The starting design was a 118-residue nanobody, modelled against CoA-disulfide reductase from Eubacterium with all three CDRs on a patch of helices and neighbouring loops. Every structure and outcome described here was computed, and none was tested by experiment.

The target sequence, possibly a single domain of the enzyme: MRDNNGVEWISVNELKQIVNNGKINDYEVIDLREREEYKRRHIREAKNIPFDEFMKINDYSRVLTGRKTVIVYCVRGGSSIYAAYRLRDKGYSVKSLIGGMTEYDKYS

The starting nanobody: EVQLVESGGGLVQAGGSLRLSCAASGSILFKLLNRWYRQAPGKQRELVASIFDEEYIEYVDSVKGRFTISRDNAENTLYLQMNSLKPEDTAVYYCWDISQYGGIKEYWGQGTQVTVSS

Computed backbone of the complex, before any changes:
Amino acid sequence: MRDNNGVEWISVNELKQIVNNGKINDYEVIDLREREEYKRRHIREAKNIPFDEFMKINDYSRVLTGRKTVIVYCVRGGSSIYAAYRLRDKGYSVKSLIGGMTEYDKYS
Amino acid sequence: EVQLVESGGGLVQAGGSLRLSCAASGSILFKLLNRWYRQAPGKQRELVASIFDEEYIEYVDSVKGRFTISRDNAENTLYLQMNSLKPEDTAVYYCWDISQYGGIKEYWGQGTQVTVSS
Repeated sequence: MRDNNGVEWISVNELKQIVNNGKINDYEVIDLREREEYKRRHIREAKNIPFDEFMKINDYSRVLTGRKTVIVYCVRGGSSIYAAYRLRDKGYSVKSLIGGMTEYDKYS
Repeated sequence: EVQLVESGGGLVQAGGSLRLSCAASGSILFKLLNRWYRQAPGKQRELVASIFDEEYIEYVDSVKGRFTISRDNAENTLYLQMNSLKPEDTAVYYCWDISQYGGIKEYWGQGTQVTVSS
């Protein structure tokens, strides 16, 4: 089935369950927002690579191990979709957070 | 209910040009990430070109410098200009769109045949 693009979607509820169950370190989490937004609040264990910097990377092995599924997110979920497809095109297993940090912040 | 319809395919001699169009019916599409894919007989479907936010455009190496992806948001149309066509470009070409309205959905066109004769 979804071979063609290999991008999967993750809901806020699913991601919160992963965080709450102590499983977030099974993933590499990338926050594509600007540094000030990241410093103010970010999803546990996320690394910050702002979207424009992320898109300038040609070889992601400098910032990703390649051994874990990557979770990408941004403010509202738009730019993280493109970032996810770019990672998929380069052979990574990736999920994009539906609704981004905006949706994540709505639910406790 | 949303459909993507490709047009502009056909038979062309090597070295020639074609312009593929993809129109969306019934909704606002072509806002986020758009792609053209192609599938030659007996081969797997492959990415040809991607466009995001007009700034981020990528091509498979075999078409760089010959193909140009673009879109016209006012006309809600995605394009693929194909120049210097080669027999190896022969395939069914598909447009692709992704939307976040009402959940995330991928949309595929039915495809348009491009045949490049030697």

The target's Tyr82 and Tyr85 lay at the centre of the site. Binder residues Leu33, Phe52 and Tyr56 gathered around the first, and Leu33, Arg35, Trp96 and Ile98 around the second. Nearby, binder Arg35 formed a salt bridge with target Asp89, and binder Glu58 with target Arg86. CDR3 also reached the target's N-terminal loop, at Asn5 and Trp9. This design was the first baseline, and each substitution was made on the baseline of the moment and compared with it.

Variant I57L, assessed against the target, showed no real change in predicted affinity. Neither isoleucine nor leucine at this CDR2 position kept in contact with the target. Binder Phe52 picked up a contact with target Gly78, to no clear benefit, and Ile57 stayed.

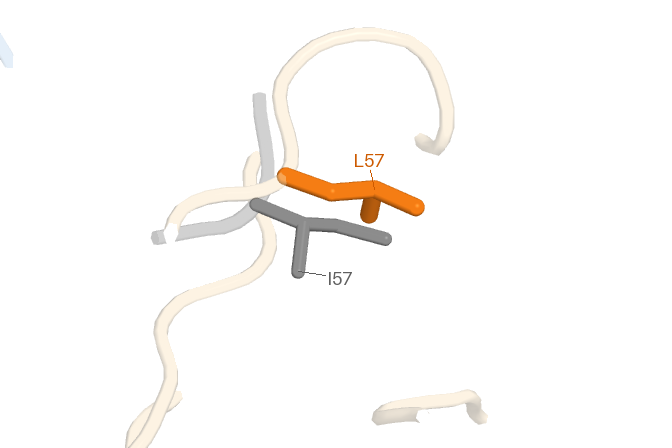
I57L, with the old side chain gray and the new one orange; target residues, blue in close-ups, were too distant to be drawn here. Throughout, dashed lines are the polar contacts of just the one model drawn; a bond that most other predictions lack is treated as absent in the text.

For F52S, the computed verdict was a loss. In CDR2, Phe52 had rested against target Phe51, Ser79 and Tyr82, whereas the serine design could not be placed reliably. A small polar group probably could not replace a ring lying among other aromatic rings.

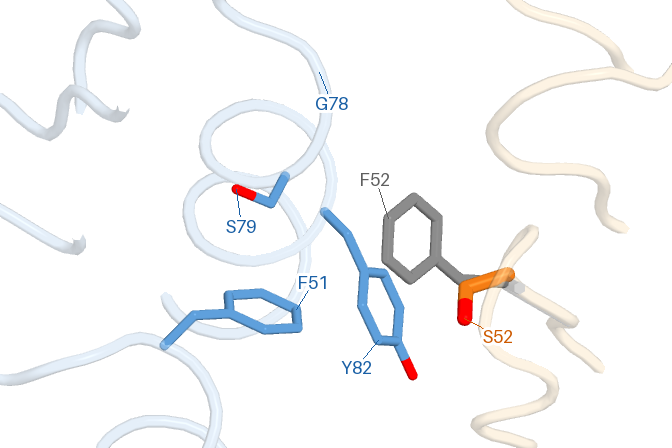
F52S laid onto the baseline pose, with target Phe51, Gly78, Ser79 and Tyr82.

In silico, F52I lowered affinity sharply. This design also lacked a dependable pose, although isoleucine is hydrophobic. Together, the two substitutions suggested that target Phe51 and Tyr82 called for the flat shape and reach of a ring, so Phe52 was retained.

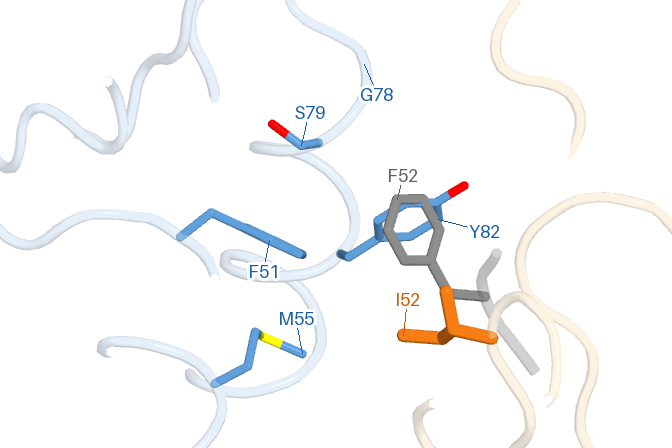
F52I beside target Phe51, Met55, Gly78, Ser79 and Tyr82.

The modelled interaction of the L32M design kept about the strength of the baseline. Leu32 in CDR1 had touched target Gly78, while the more flexible methionine found no lasting partner. Binder Gln100 also lost its hydrogen bond to the backbone of target Gly77. Neither contact seemed essential, and the substitution was not adopted.

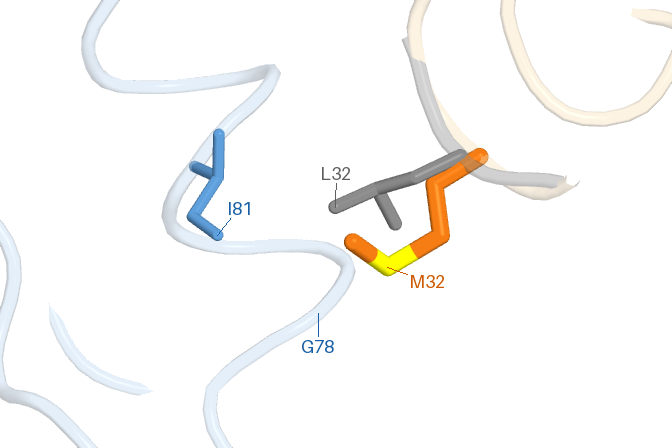
L32M with target Gly78 and Ile81.

With L33F, predicted binding improved over the baseline. Leucine at this CDR1 position had lain against target Tyr82 and Tyr85, and phenylalanine kept both while reaching Ile81. Binder Glu58 gained a hydrogen bond to target Tyr82, although binder Gln100 lost its bond to target Gly77. The larger ring plausibly covered this helical face more fully, and the design became the baseline.

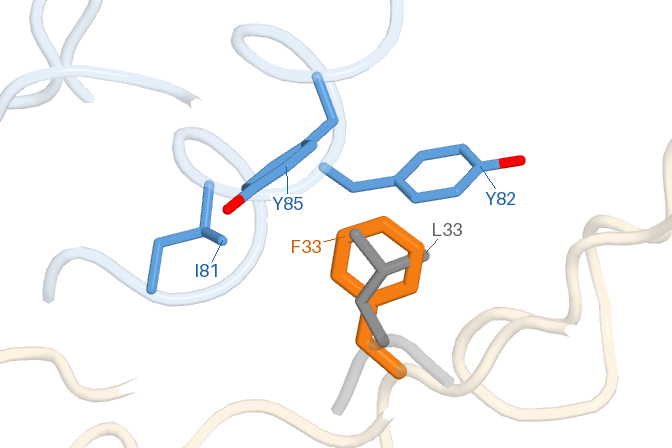
L33F against target Ile81, Tyr82 and Tyr85.

With K105T made, recognition of the target was expected to continue much as before. Neither lysine nor threonine at this CDR3 position engaged the target consistently. Binder Ile98 lost contact with target Ile81 at no evident cost, and Lys105 remained.

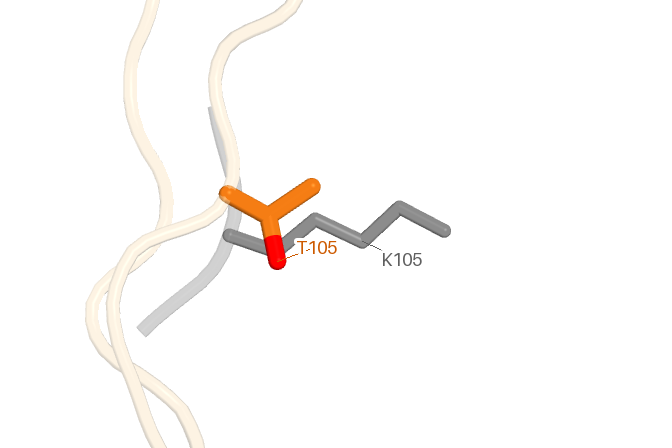
K105T, with no target residue near enough to be drawn.

Variant R35G showed a large loss in predicted affinity. Arg35 in CDR1 had done two jobs, lying along target Tyr85 and pairing its positive charge with target Asp89. Glycine has no side chain for either, which probably explains why no convincing complex emerged.

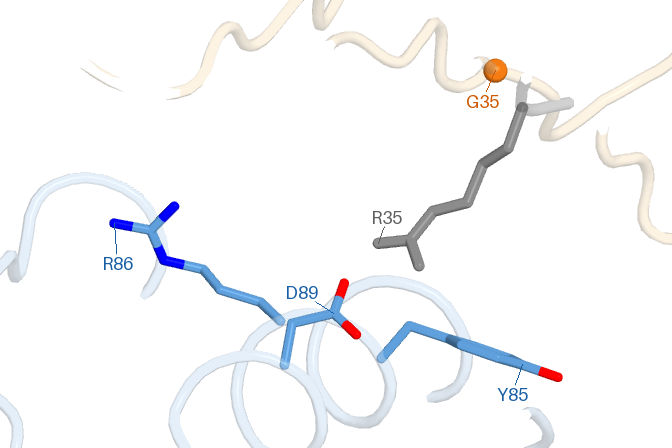
R35G with target Tyr85, Arg86 and Asp89.

The computed verdict on W96R was a heavy loss. Trp96 in CDR3 had leaned on target Tyr85, and with arginine the nanobody's placement became uncertain. A flexible, charged side chain was presumably a poor substitute for the broad indole ring.

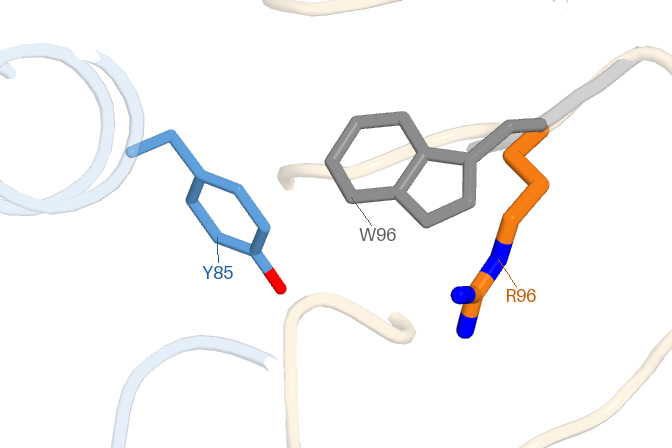
W96R superimposed on the baseline pose, with target Tyr85.

In silico, I98R greatly reduced affinity. The binder's Ile98, in CDR3, had nestled among target Trp9, Ile81 and Tyr85. The arginine design gave no trustworthy pose, but a long, charged side chain would be expected to crowd this largely nonpolar spot and to be costly to bury.

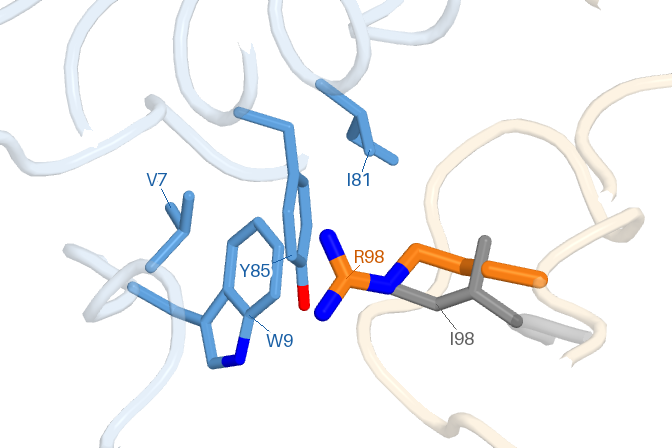
I98R laid onto the baseline pose, with target Val7, Trp9, Ile81 and Tyr85.

The interaction made by the S50N design roughly matched the baseline in predicted strength. Ser50 in CDR2 had only grazed target Tyr82, whereas asparagine pressed against it and formed a hydrogen bond. Meanwhile, binder Ile98 lost contact with target Ile81. A new hydrogen bond often only repays the cost of displacing water, as may have happened here. Ser50 was kept.

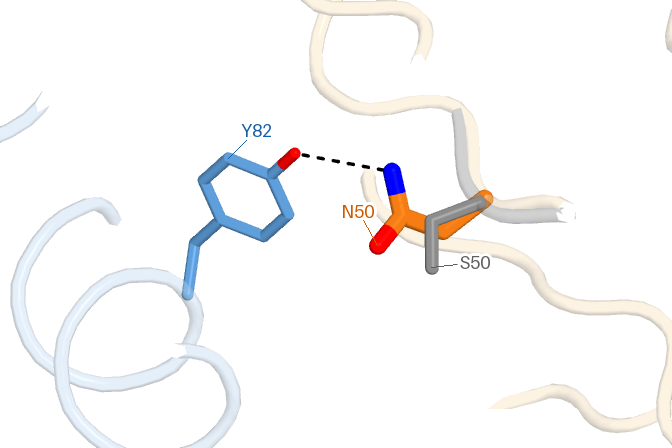
S50N next to target Tyr82.

With Q100L, modelled binding held steady. Glutamine and leucine at this CDR3 position both lay against target Ile81, while binder Ile98 again lost touch with that residue. The more hydrophobic side chain reached no new partner and was not carried forward.

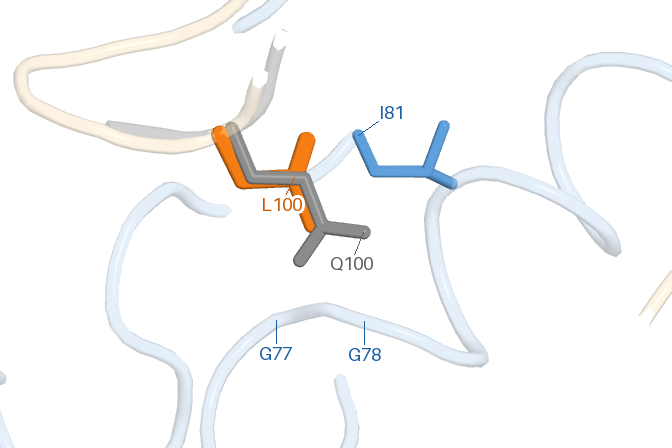
Q100L with target Gly77, Gly78 and Ile81.

Once F33I was made, recognition was predicted to deteriorate severely. Binder Phe33 had spanned target Ile81, Tyr82 and Tyr85, but the isoleucine design had no well-defined binding mode. Since leucine had been tolerated here, losing the ring was unlikely to be the whole cause. Isoleucine branches next to the backbone, and that shape may have fitted poorly.

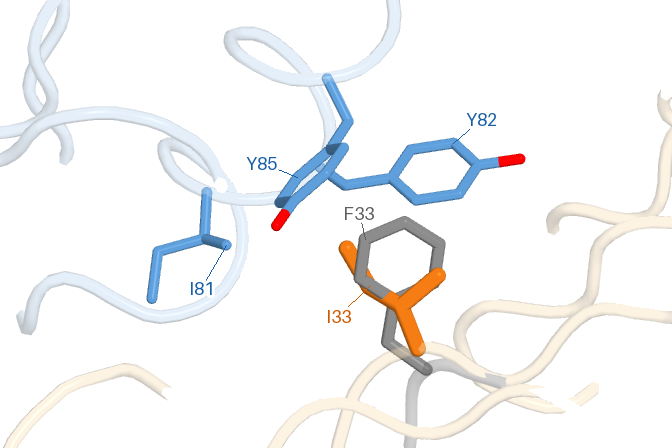
F33I beside target Ile81, Tyr82 and Tyr85.

Variant R35Y, modelled against the target, suffered a steep drop in affinity. Arginine's contacts with target Tyr85 and Asp89 gave way to an uncertain pose. Tyrosine could in principle stack on a neighbouring ring, but it could not supply the salt bridge.

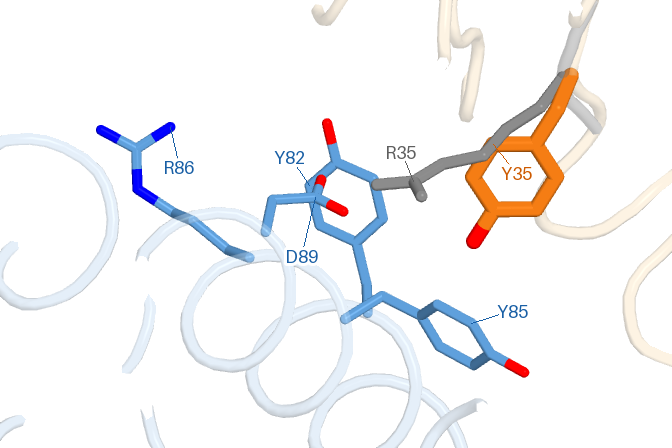
R35Y overlaid on the baseline pose, with target Tyr82, Tyr85, Arg86 and Asp89.

For R35W, the prediction was a large loss. Tryptophan offered still more ring surface for target Tyr85, yet this design could not be positioned with confidence either. Bulk apparently did not make up for the pairing of arginine with target Asp89.

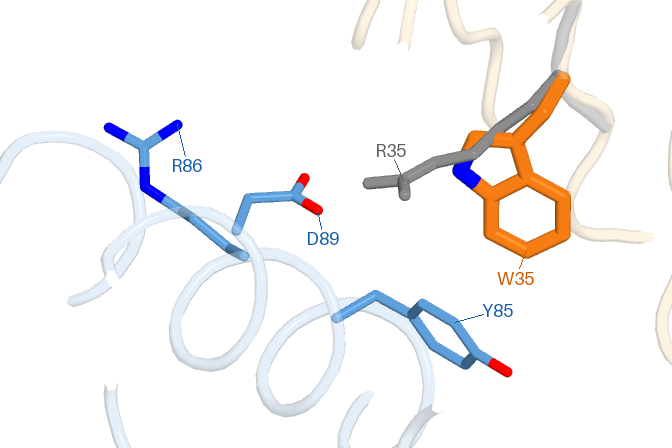
R35W laid onto the baseline pose, with target Tyr85, Arg86 and Asp89.

In silico, I98V raised affinity. The binder's isoleucine had contacted target Trp9, Ile81 and Tyr85, while valine, one carbon smaller, only brushed the last two. The gains came elsewhere, as binder Ile104 reached target Val7 and Ile81, and binder Leu32 settled against target Gly78. Trimming one side chain may have let its neighbours sit closer. Val98 joined Phe33 in the baseline.

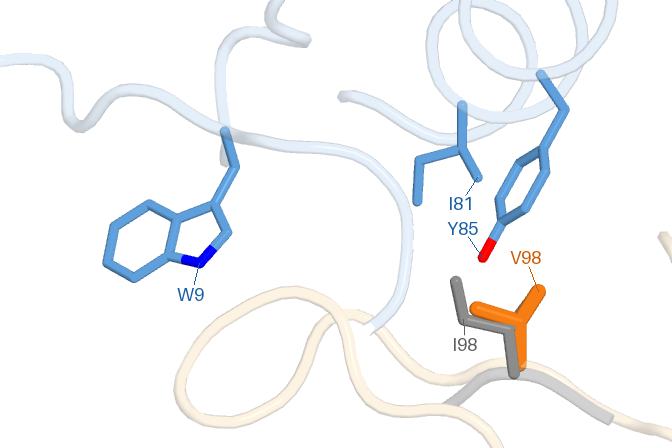
I98V among target Trp9, Ile81 and Tyr85.

The predicted interaction of the L32F design gained strength over that baseline. Phenylalanine kept leucine's contact with target Gly78 and added Ile81, which binder Phe33 gave up. In CDR3, binder Ile104 and Glu106 formed backbone-to-backbone hydrogen bonds with target Gly6 and Asn4 respectively, and binder Lys105 hydrogen-bonded to target Asn5. The benefit could have come from the ring, the closer hold on the N-terminal loop, or both. Phe32 was carried forward.

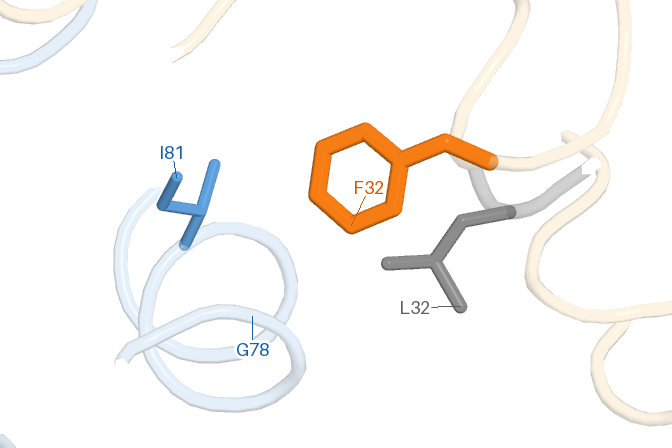
L32F with target Gly78 and Ile81.

With W96S, computed binding deteriorated. Tryptophan had covered part of target Tyr85, and serine made no persistent contact. Binder Phe33 regained target Ile81, but binder Ile104 and Lys105 lost their hydrogen bonds to the N-terminal loop, and binder Glu106 came away from target Gly6. The large ring may therefore have helped to position the rest of CDR3.

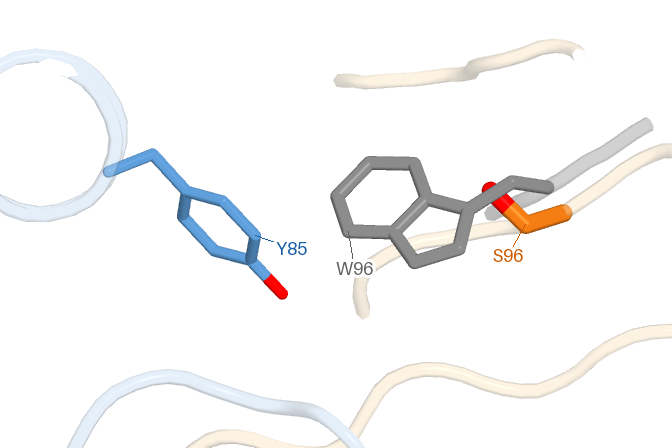
W96S beside target Tyr85.

With E106V in place, recognition was expected to weaken. Glu106 in CDR3 had lain against target Asn5, Gly6 and Tyr85, with a hydrogen bond to that tyrosine, a backbone bond to Asn4 and a salt bridge to Arg88. Valine merely skimmed target Asp3, Gly6 and Tyr85, and the loop hydrogen bonds of binder Ile104 and Lys105 disappeared. This polar edge seemed to need glutamate's reach and charge.

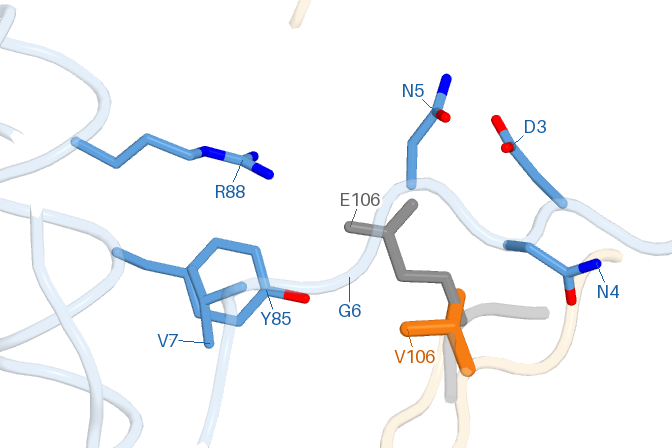
E106V with target Asp3 to Val7, Tyr85 and Arg88.

Variant R35K showed a large fall in computed affinity. Lysine preserved the positive charge, yet the design had no reliable pose. As glycine, tyrosine and tryptophan had also fared badly, the position probably depended on arginine's flat guanidinium group and long reach, which suit both lying on target Tyr85 and pairing with target Asp89.

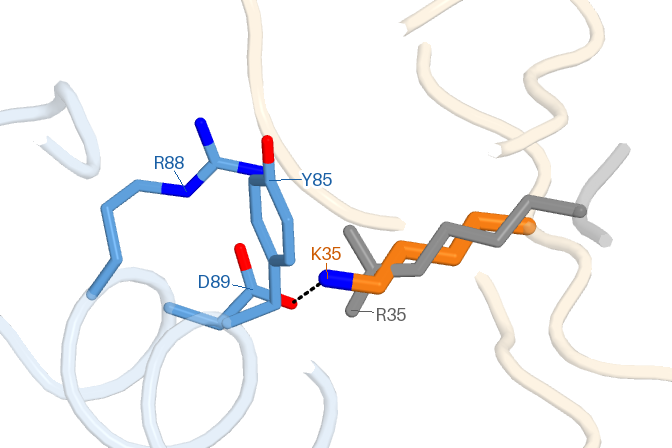
R35K with target Tyr85, Arg88 and Asp89.

The best design overall combined L32F, L33F and I98V, and was predicted to bind far better than the starting nanobody, with a confidently modelled interface.

Its sequence: EVQLVESGGGLVQAGGSLRLSCAASGSILFKFFNRWYRQAPGKQRELVASIFDEEYIEYVDSVKGRFTISRDNAENTLYLQMNSLKPEDTAVYYCWDVSQYGGIKEYWGQGTQVTVSS

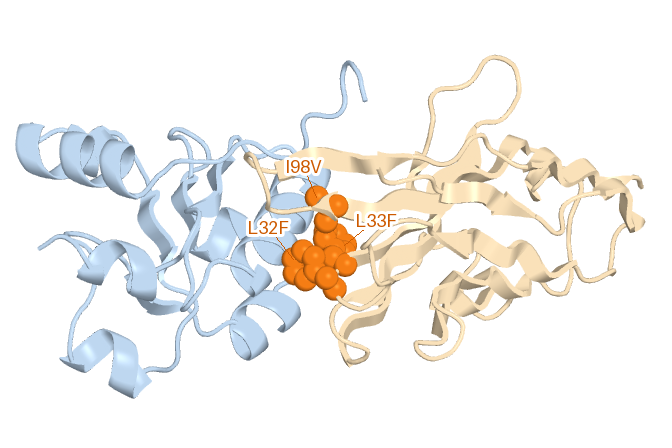
The whole final complex, with the target pale blue, the binder pale orange and the side chains that differ from the start as orange spheres.

The predictions favored a binder that covered the target's helical surface with aromatic rings. On the binder, Phe32 served target Gly78 and Ile81, Phe33 served target Tyr82 and Tyr85, Phe52 served target Phe51 and Tyr82, and Trp96 served target Tyr85. Binder position 98 did best with a small hydrophobic side chain. Around this core, the preferred charged residues were arginine at binder position 35, facing target Asp89, and glutamate at 106, facing target Tyr85 and Arg88, with the CDR3 backbone bonded to the N-terminal loop. Binder Tyr56, Glu58 and Ile104 also sat in the interface, although they were never varied.

The predictions argued against replacing binder Arg35, even with lysine, and against isoleucine at 33 or 52, serine at 52 or 96, arginine at 96 or 98, and valine at 106. The substitutions tried at binder positions 50, 57, 100 and 105 made little predicted difference.